# A minibinder against a Clostridium restriction endonuclease

Our target is a restriction endonuclease from Clostridium.

Target sequence: MNWRRFEIFSAKLFALTGDYTYEITPKTNDKGKDVILKRRGETVYLECKHHKNKIGREVAQKLCGSMIADNVSSGIIVTLNGANNNCLEYCSKLEKSRIAKISIEVVNLEDLILKCLNLNAYTVYKIAGIPNKYINIS

Starting binder: NLEEDIEDSKEAIKYHKFLLFLFEKMFKKLKKKKKSGKMSKKDARRMKLVEERMGKINAMIEELMKEQKELKKKKKKQ

A model of the two together, with the target as the first chain:
Amino acid sequence: MNWRRFEIFSAKLFALTGDYTYEITPKTNDKGKDVILKRRGETVYLECKHHKNKIGREVAQKLCGSMIADNVSSGIIVTLNGANNNCLEYCSKLEKSRIAKISIEVVNLEDLILKCLNLNAYTVYKIAGIPNKYINIS
Amino acid sequence: NLEEDIEDSKEAIKYHKFLLFLFEKMFKKLKKKKKSGKMSKKDARRMKLVEERMGKINAMIEELMKEQKELKKKKKKQ
């Protein structure tokens, strides 16, 4: 599995569904985030995790650190295998904080596929990187 | 040119297989819910939709593999 393809797919999917522009971070400088999403006055940091095990608190803490350093208040973690309770509790505490004003949303595989199912199949093929000449093969 | 068409076909197959991987992973998750008796009506509807998308993707992969074989045959005859 080419994990760069997963990052690009996620970037395009969230950009399209949320009306963002996107930027994929360089491999040498992607510590703490994989994708930067932007729209009028808003920046969102996105991290993609494909590990077989559920992601833990440390993934959210690392993203939060990058967000604080860059004055970004919104973050997304896309995970194929889910998040453990410690991770979800950490993100919940951030959401409820009156001081931090940091929001990190955990998007699992089900959430990701539901976004795909709400789009027509040809749009999903384009997001996946399929060349236009192959999209309309019946 | 023919070499570009072969490379484009190869890349198209790779991207279809990536997309198939995501939908298959979701299908396996829903299938486990069905076996355990924990499948909601929403889950059943979603499983049907996922299965339909997988079927179309597989059909596209089959057609692309046929096209790739034909392109490679043309290259050998040149």

Nothing here is measured in an experiment: the structures and binding effects are all computational predictions.

## Contacts along the binder's two helices

We begin with L22Q/L49A. Binder Leu22, in helix 1, rests against target Phe9, and binder Leu49, in helix 2, against target Leu117. The thing to know about this mutant is that it greatly weakens the predicted interaction, so the starting sequence remains our working design. No reliable bound arrangement emerges. Lost hydrophobic contact is a plausible cause, but we cannot separate the two substitutions.

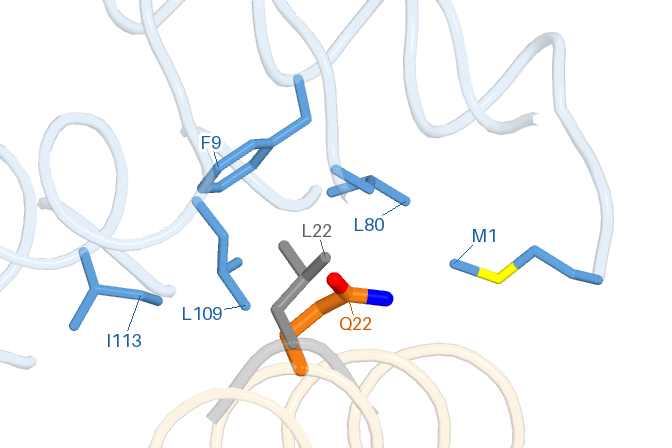
L22Q laid onto the earlier design's pose, with the old side chain gray, the new one orange, and target residues including Phe9, Leu80 and Ile113 blue. Each close-up shows one of several predicted models, with close polar atoms joined by dashes; a bond that most other predictions lack is treated as absent in the text.

Next comes M26F/R53Q. Binder Met26 lies against target Glu110 and Ile113. Binder Arg53 hydrogen-bonds to the target backbone at Cys116 and Leu119 and touches Leu117 and Ala121. This mutant is predicted to lower affinity, and we set it aside. Phe26 keeps the same partners, while the shorter Gln53 loses the hydrogen bonds and only grazes the target. That points to position 53, though Phe26 may contribute.

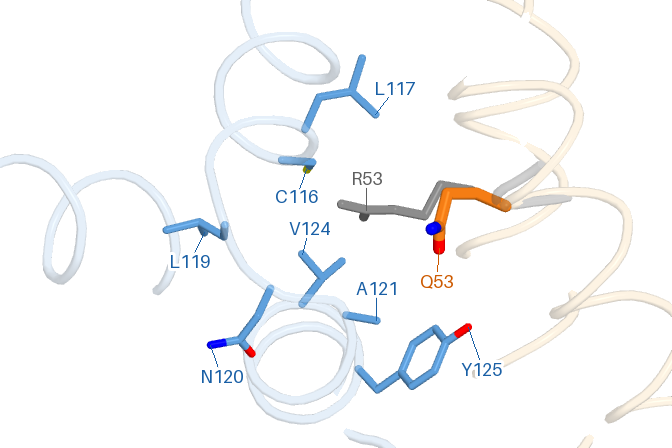
R53Q beside target Cys116, Leu117, Leu119 and Ala121.

Now consider L64Y, at a helix 2 leucine that touches target Tyr134. This mutant is predicted to bind about as well as the working design, which stays unchanged. Tyr64 keeps the contact and adds a hydrogen bond to the Tyr134 backbone, but binder Glu63 loses target Ile137, perhaps offsetting the gain.

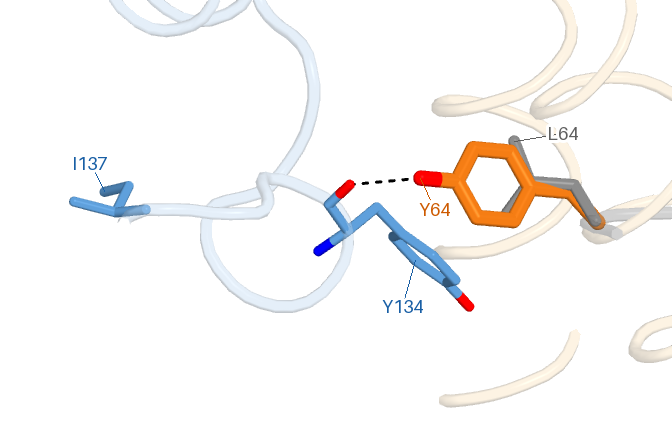
L64Y with target Tyr134 and Ile137.

L64A trims that same leucine beside target Tyr134 to a methyl group. The predicted binding verdict: improved, and Ala64 enters the working design. Alanine still reaches Tyr134, while binder Asp8 loses its contacts with target Lys133 and Tyr134, including a salt bridge. These contacts do not explain the gain.

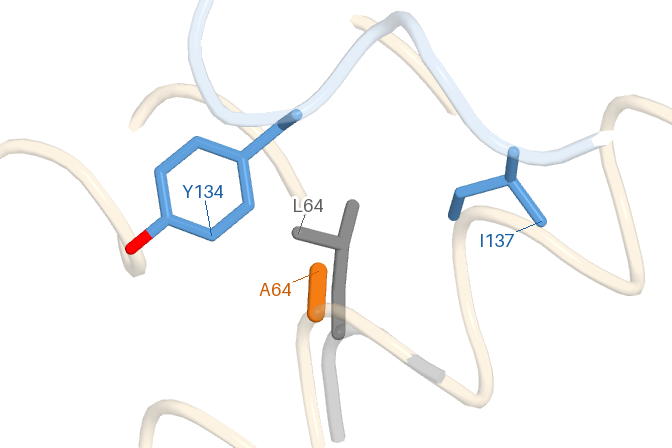
L64A with target Tyr134 and Ile137.

Back on helix 1, we have L22V/K25Q. Binder Leu22 now touches target Phe9 and Leu80, and binder Lys25 lies along target Leu80 and Leu109, hydrogen-bonding to Asn81. What matters here is that the modelled interaction becomes much weaker, so we keep neither substitution. The binder cannot be placed with confidence. Both side chains get shorter and may fall short of their partners, but either could be responsible.

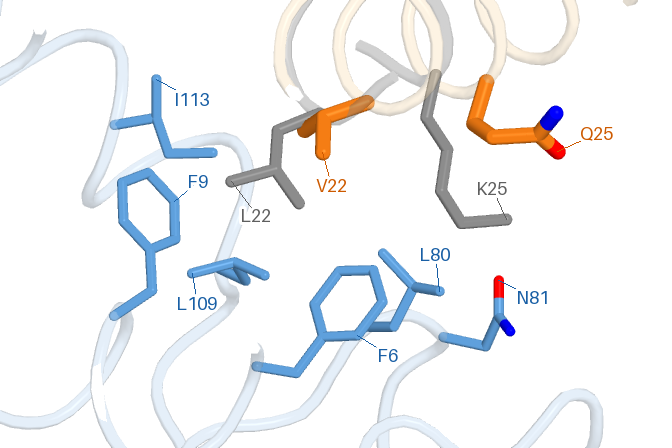
L22V/K25Q near target Phe9, Leu80, Asn81 and Leu109.

M60K puts a charge on helix 2, where methionine meets target Tyr125, Ile135 and Ile137. The prediction marks this mutant as affinity-enhancing, and we carry Lys60 forward. Lysine still lies against Tyr125 and now hydrogen-bonds to the Ile135 backbone. It probably suits this site because its hydrocarbon stem can cover a ring while its amine reaches a carbonyl. Elsewhere, binder Asp8 and Glu11 pick up target Pro131.

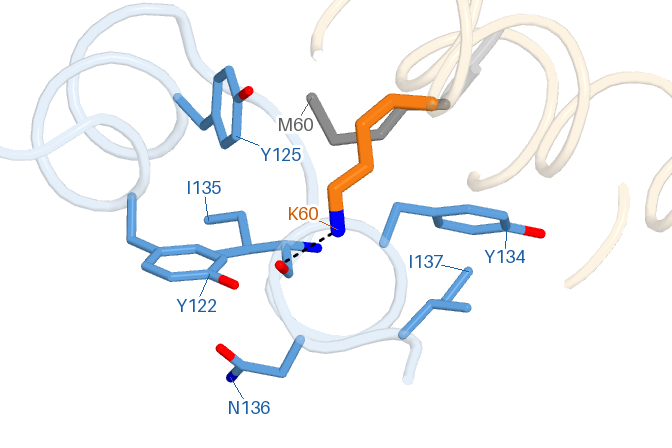
M60K among target Tyr125, Ile135 and Ile137.

## Around the target's N-terminus and tyrosines

F21W/F23Y alters two helix 1 rings: Phe21, which touches target Met1 and Trp3, and Phe23, which touches target Ile113. We expect this mutant to be about as good a binder as the working design, and it is not adopted. Trp21 holds only Met1, while Tyr23 adds target Leu117. Neighboring contacts are both gained and lost, so the changes may balance.

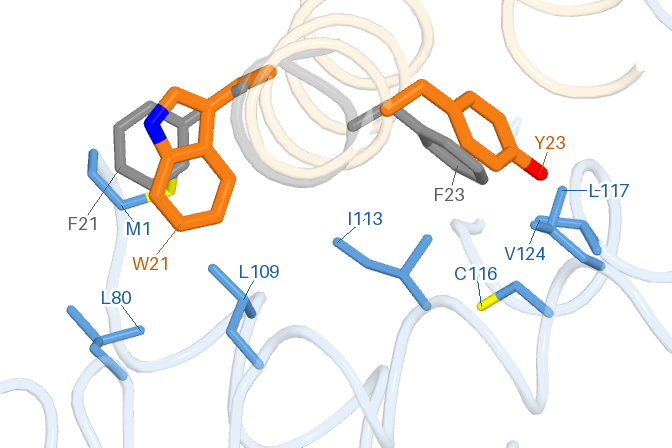
F21W/F23Y with target Met1, Ile113 and Leu117.

K56Q removes a charge from helix 2, at a lysine that only brushes target Tyr125. The computed verdict on binding: steady, and Lys56 stays. Glutamine makes similarly faint contact with target Ala121 and Tyr125, suggesting that neither side chain contributes much.

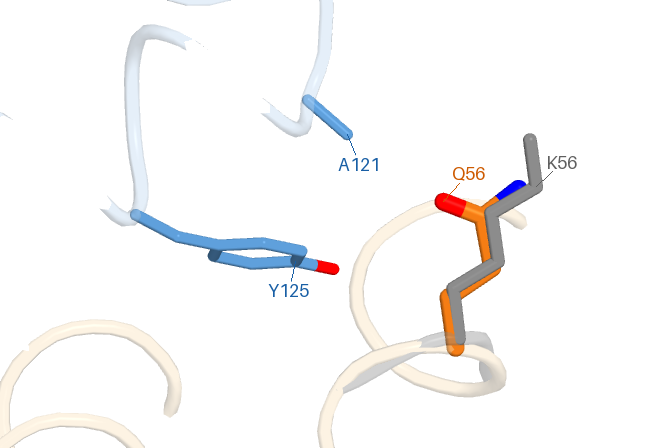
K56Q near target Ala121 and Tyr125.

With A12M, we lengthen a helix 1 alanine that sits against target Tyr134. The point to take away is that this sharply weakens the predicted interaction, so we keep Ala12. Methionine finds no stable partner, binder Asp8 and Glu11 lose target Pro131, and binder Tyr15 loses its hydrogen bond to target Arg5. The helix probably approaches too closely here to accommodate a long side chain.

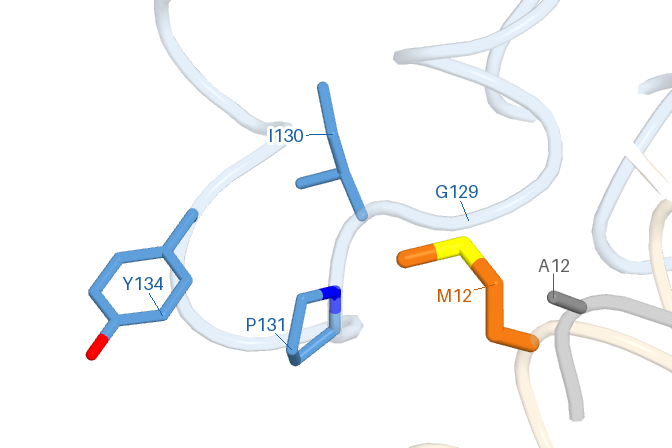
A12M beside target Ile130, Pro131 and Tyr134.

F21Y adds a hydroxyl to the binder ring that meets target Met1 and Trp3. This mutant is classed as affinity-preserving in the prediction, and the working design retains Phe21. Tyrosine keeps both partners. Together with the earlier tryptophan, that suggests a position tolerant of different aromatic rings.

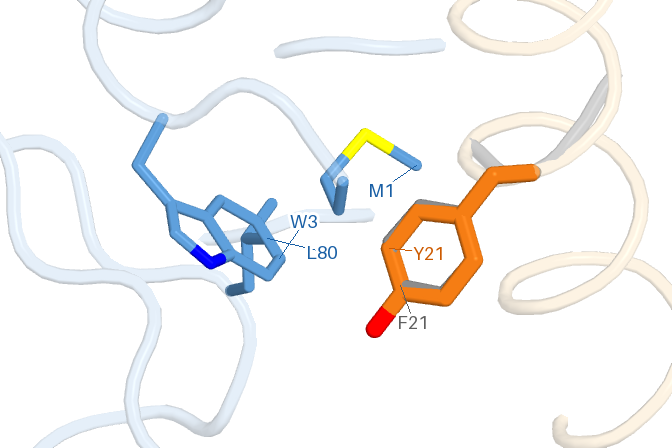
F21Y with target Met1, Trp3 and Leu80.

H16F/E70R involves both helices. Binder His16 touches target Tyr125 and Ile130, while binder Glu70 has no consistent partner. This mutant is predicted to bind better than the working design, and both substitutions go forward. Phe16 keeps histidine's contacts and adds target Tyr134, and binder Ile57, Glu63 and Glu67 also gain contacts. Arg70 sits near target Lys133, a like charge. Better nonpolar packing by Phe16 seems the likelier explanation, but neither substitution is tested alone.

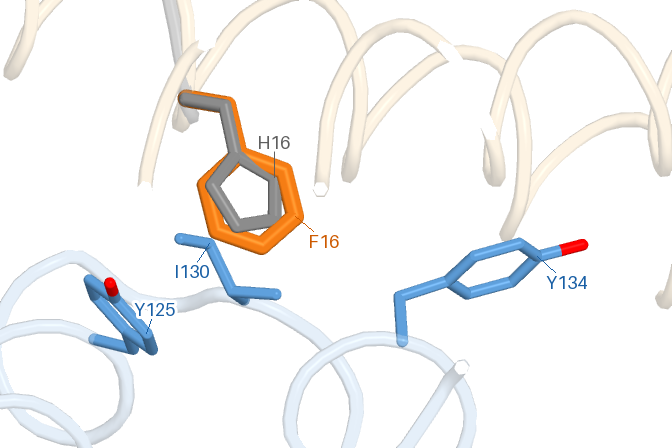
H16F among target Tyr125, Ile130 and Tyr134.

Now take F23Q/K60R. Binder Phe23 rests on target Ile113, and binder Lys60 touches target Tyr125 while hydrogen-bonding to the backbone of Ile135 and Ile137. Our predicted binding verdict: worsened, so neither is kept. Both new side chains merely skim the target, the hydrogen bonds from position 60 disappear, and binder Lys25 loses its bond to target Asn81. The missing ring, the bulkier arginine tip, or both could account for this.

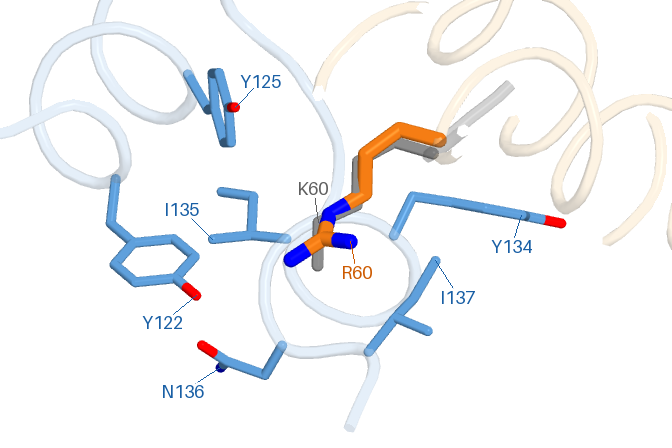
K60R near target Tyr125, Ile135 and Ile137.

## Helix 1 against target Arg5 and Phe9

In F18L/L19R, the old Phe18 touches target Arg5, Phe6 and Phe9, and the old Leu19 sits among target Phe9, Val124, Tyr125 and Ala128. The thing to know is that this pair severely weakens the computed interaction, and we leave it behind. There is no dependable bound structure to inspect. Putting arginine's charge into a nonpolar patch is probably costly, though losing the Phe18 ring may matter too.

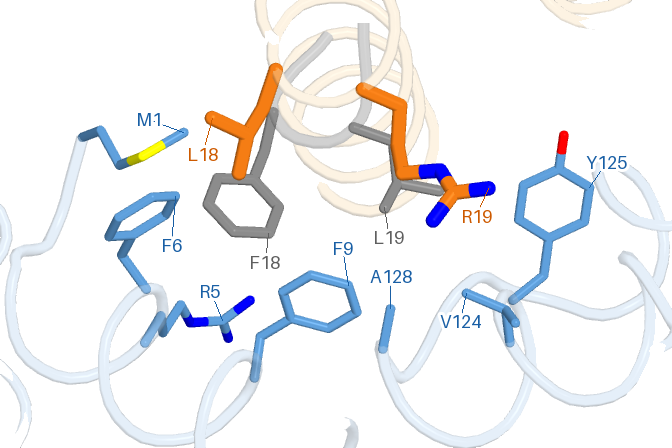
F18L/L19R with target Arg5, Phe6, Phe9, Val124 and Tyr125.

E11N/Y15E changes binder Glu11, which grazes target Pro131, and binder Tyr15, which hydrogen-bonds to target Arg5 and lies against Arg5, Gly129 and Ile130. This mutant is predicted to roughly preserve affinity, and the working design stands. Asn11 makes no lasting contact. Glu15 forms a salt bridge with Arg5 and touches target Ala128 and Ile130, so charge pairing may compensate for the lost ring.

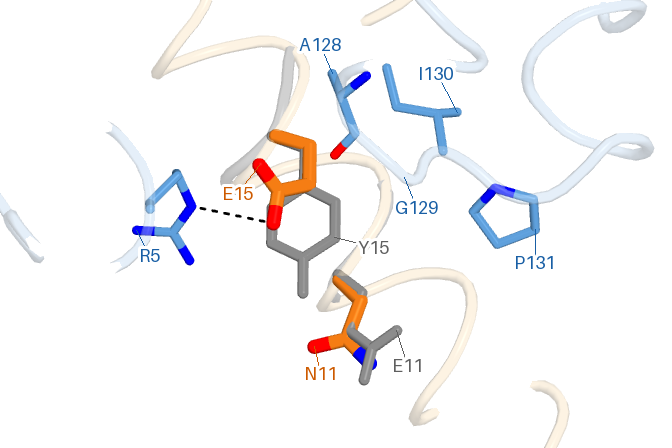
E11N/Y15E near target Arg5, Ile130 and Pro131.

L19V shortens the binder leucine that contacts target Phe9, Val124, Tyr125 and Ala128. Against the target, this mutant is modelled as about equal to the working design, which keeps Leu19. Valine only just reaches Val124 and Ala128, while binder Phe23 gains target Leu117. The contacts do not readily explain why so much packing can go at so little cost.

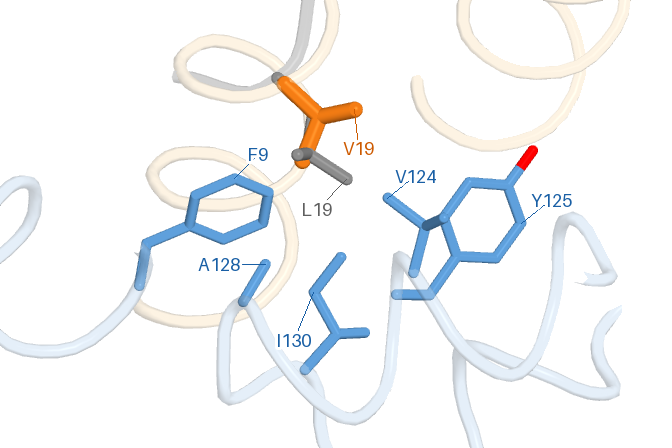
L19V with target Phe9, Val124, Tyr125 and Ala128.

L22V makes the same substitution at the binder leucine touching target Phe9 and Leu80. The predicted verdict on binding: much worse, and Leu22 stays. Valine contacts target Leu109 and Ile113 instead, while binder Phe18, Lys25 and Leu49 lose packing. Leucine's reach toward Phe9 seems to help seat the helix, and this substitution alone could explain the earlier L22V/K25Q result.

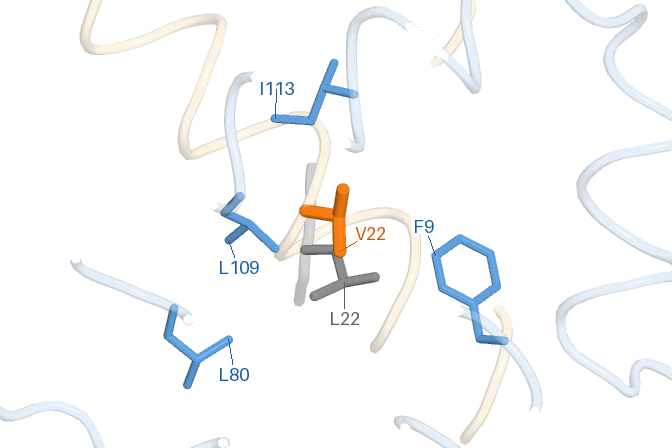
L22V among target Phe9, Leu80, Leu109 and Ile113.

## The whole interface

The best design overall carries H16F/M60K/L64A/E70R. It is predicted to bind far better than the start, with a confidently modelled interface.

Final binder: NLEEDIEDSKEAIKYFKFLLFLFEKMFKKLKKKKKSGKMSKKDARRMKLVEERMGKINAKIEEAMKEQKRLKKKKKKQ

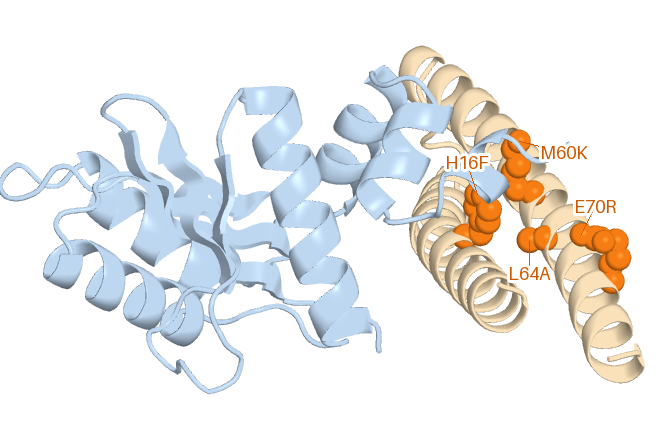
The final complex, with the target pale blue, the binder pale orange, and the H16F/M60K/L64A/E70R side chains as orange spheres.

So what does this target want? On binder helix 1, the predictions favor a small residue at position 12, against target Tyr134, and leucine at 22, reaching target Phe9 and Leu80. They also favor a hydrophobic face of Phe16, Phe18, Leu19 and Phe23, though that evidence comes from paired substitutions. There is some freedom: position 19 accepts valine, 21 accepts other aromatics, and, within pairs, 23 accepts tyrosine and 15 glutamate.

On binder helix 2, the predictions favor long, positively charged side chains that hydrogen-bond to the target backbone: lysine at 60, toward Ile135 and Ile137, and probably arginine at 53, toward Cys116 and Leu119. At binder position 64, alanine fares better than leucine or tyrosine.

The clearest things to avoid are methionine at 12 and valine at 22. Less certainly, the predictions argue against arginine at 19 or 60 and glutamine at 22, 23 or 53, each seen only alongside another substitution.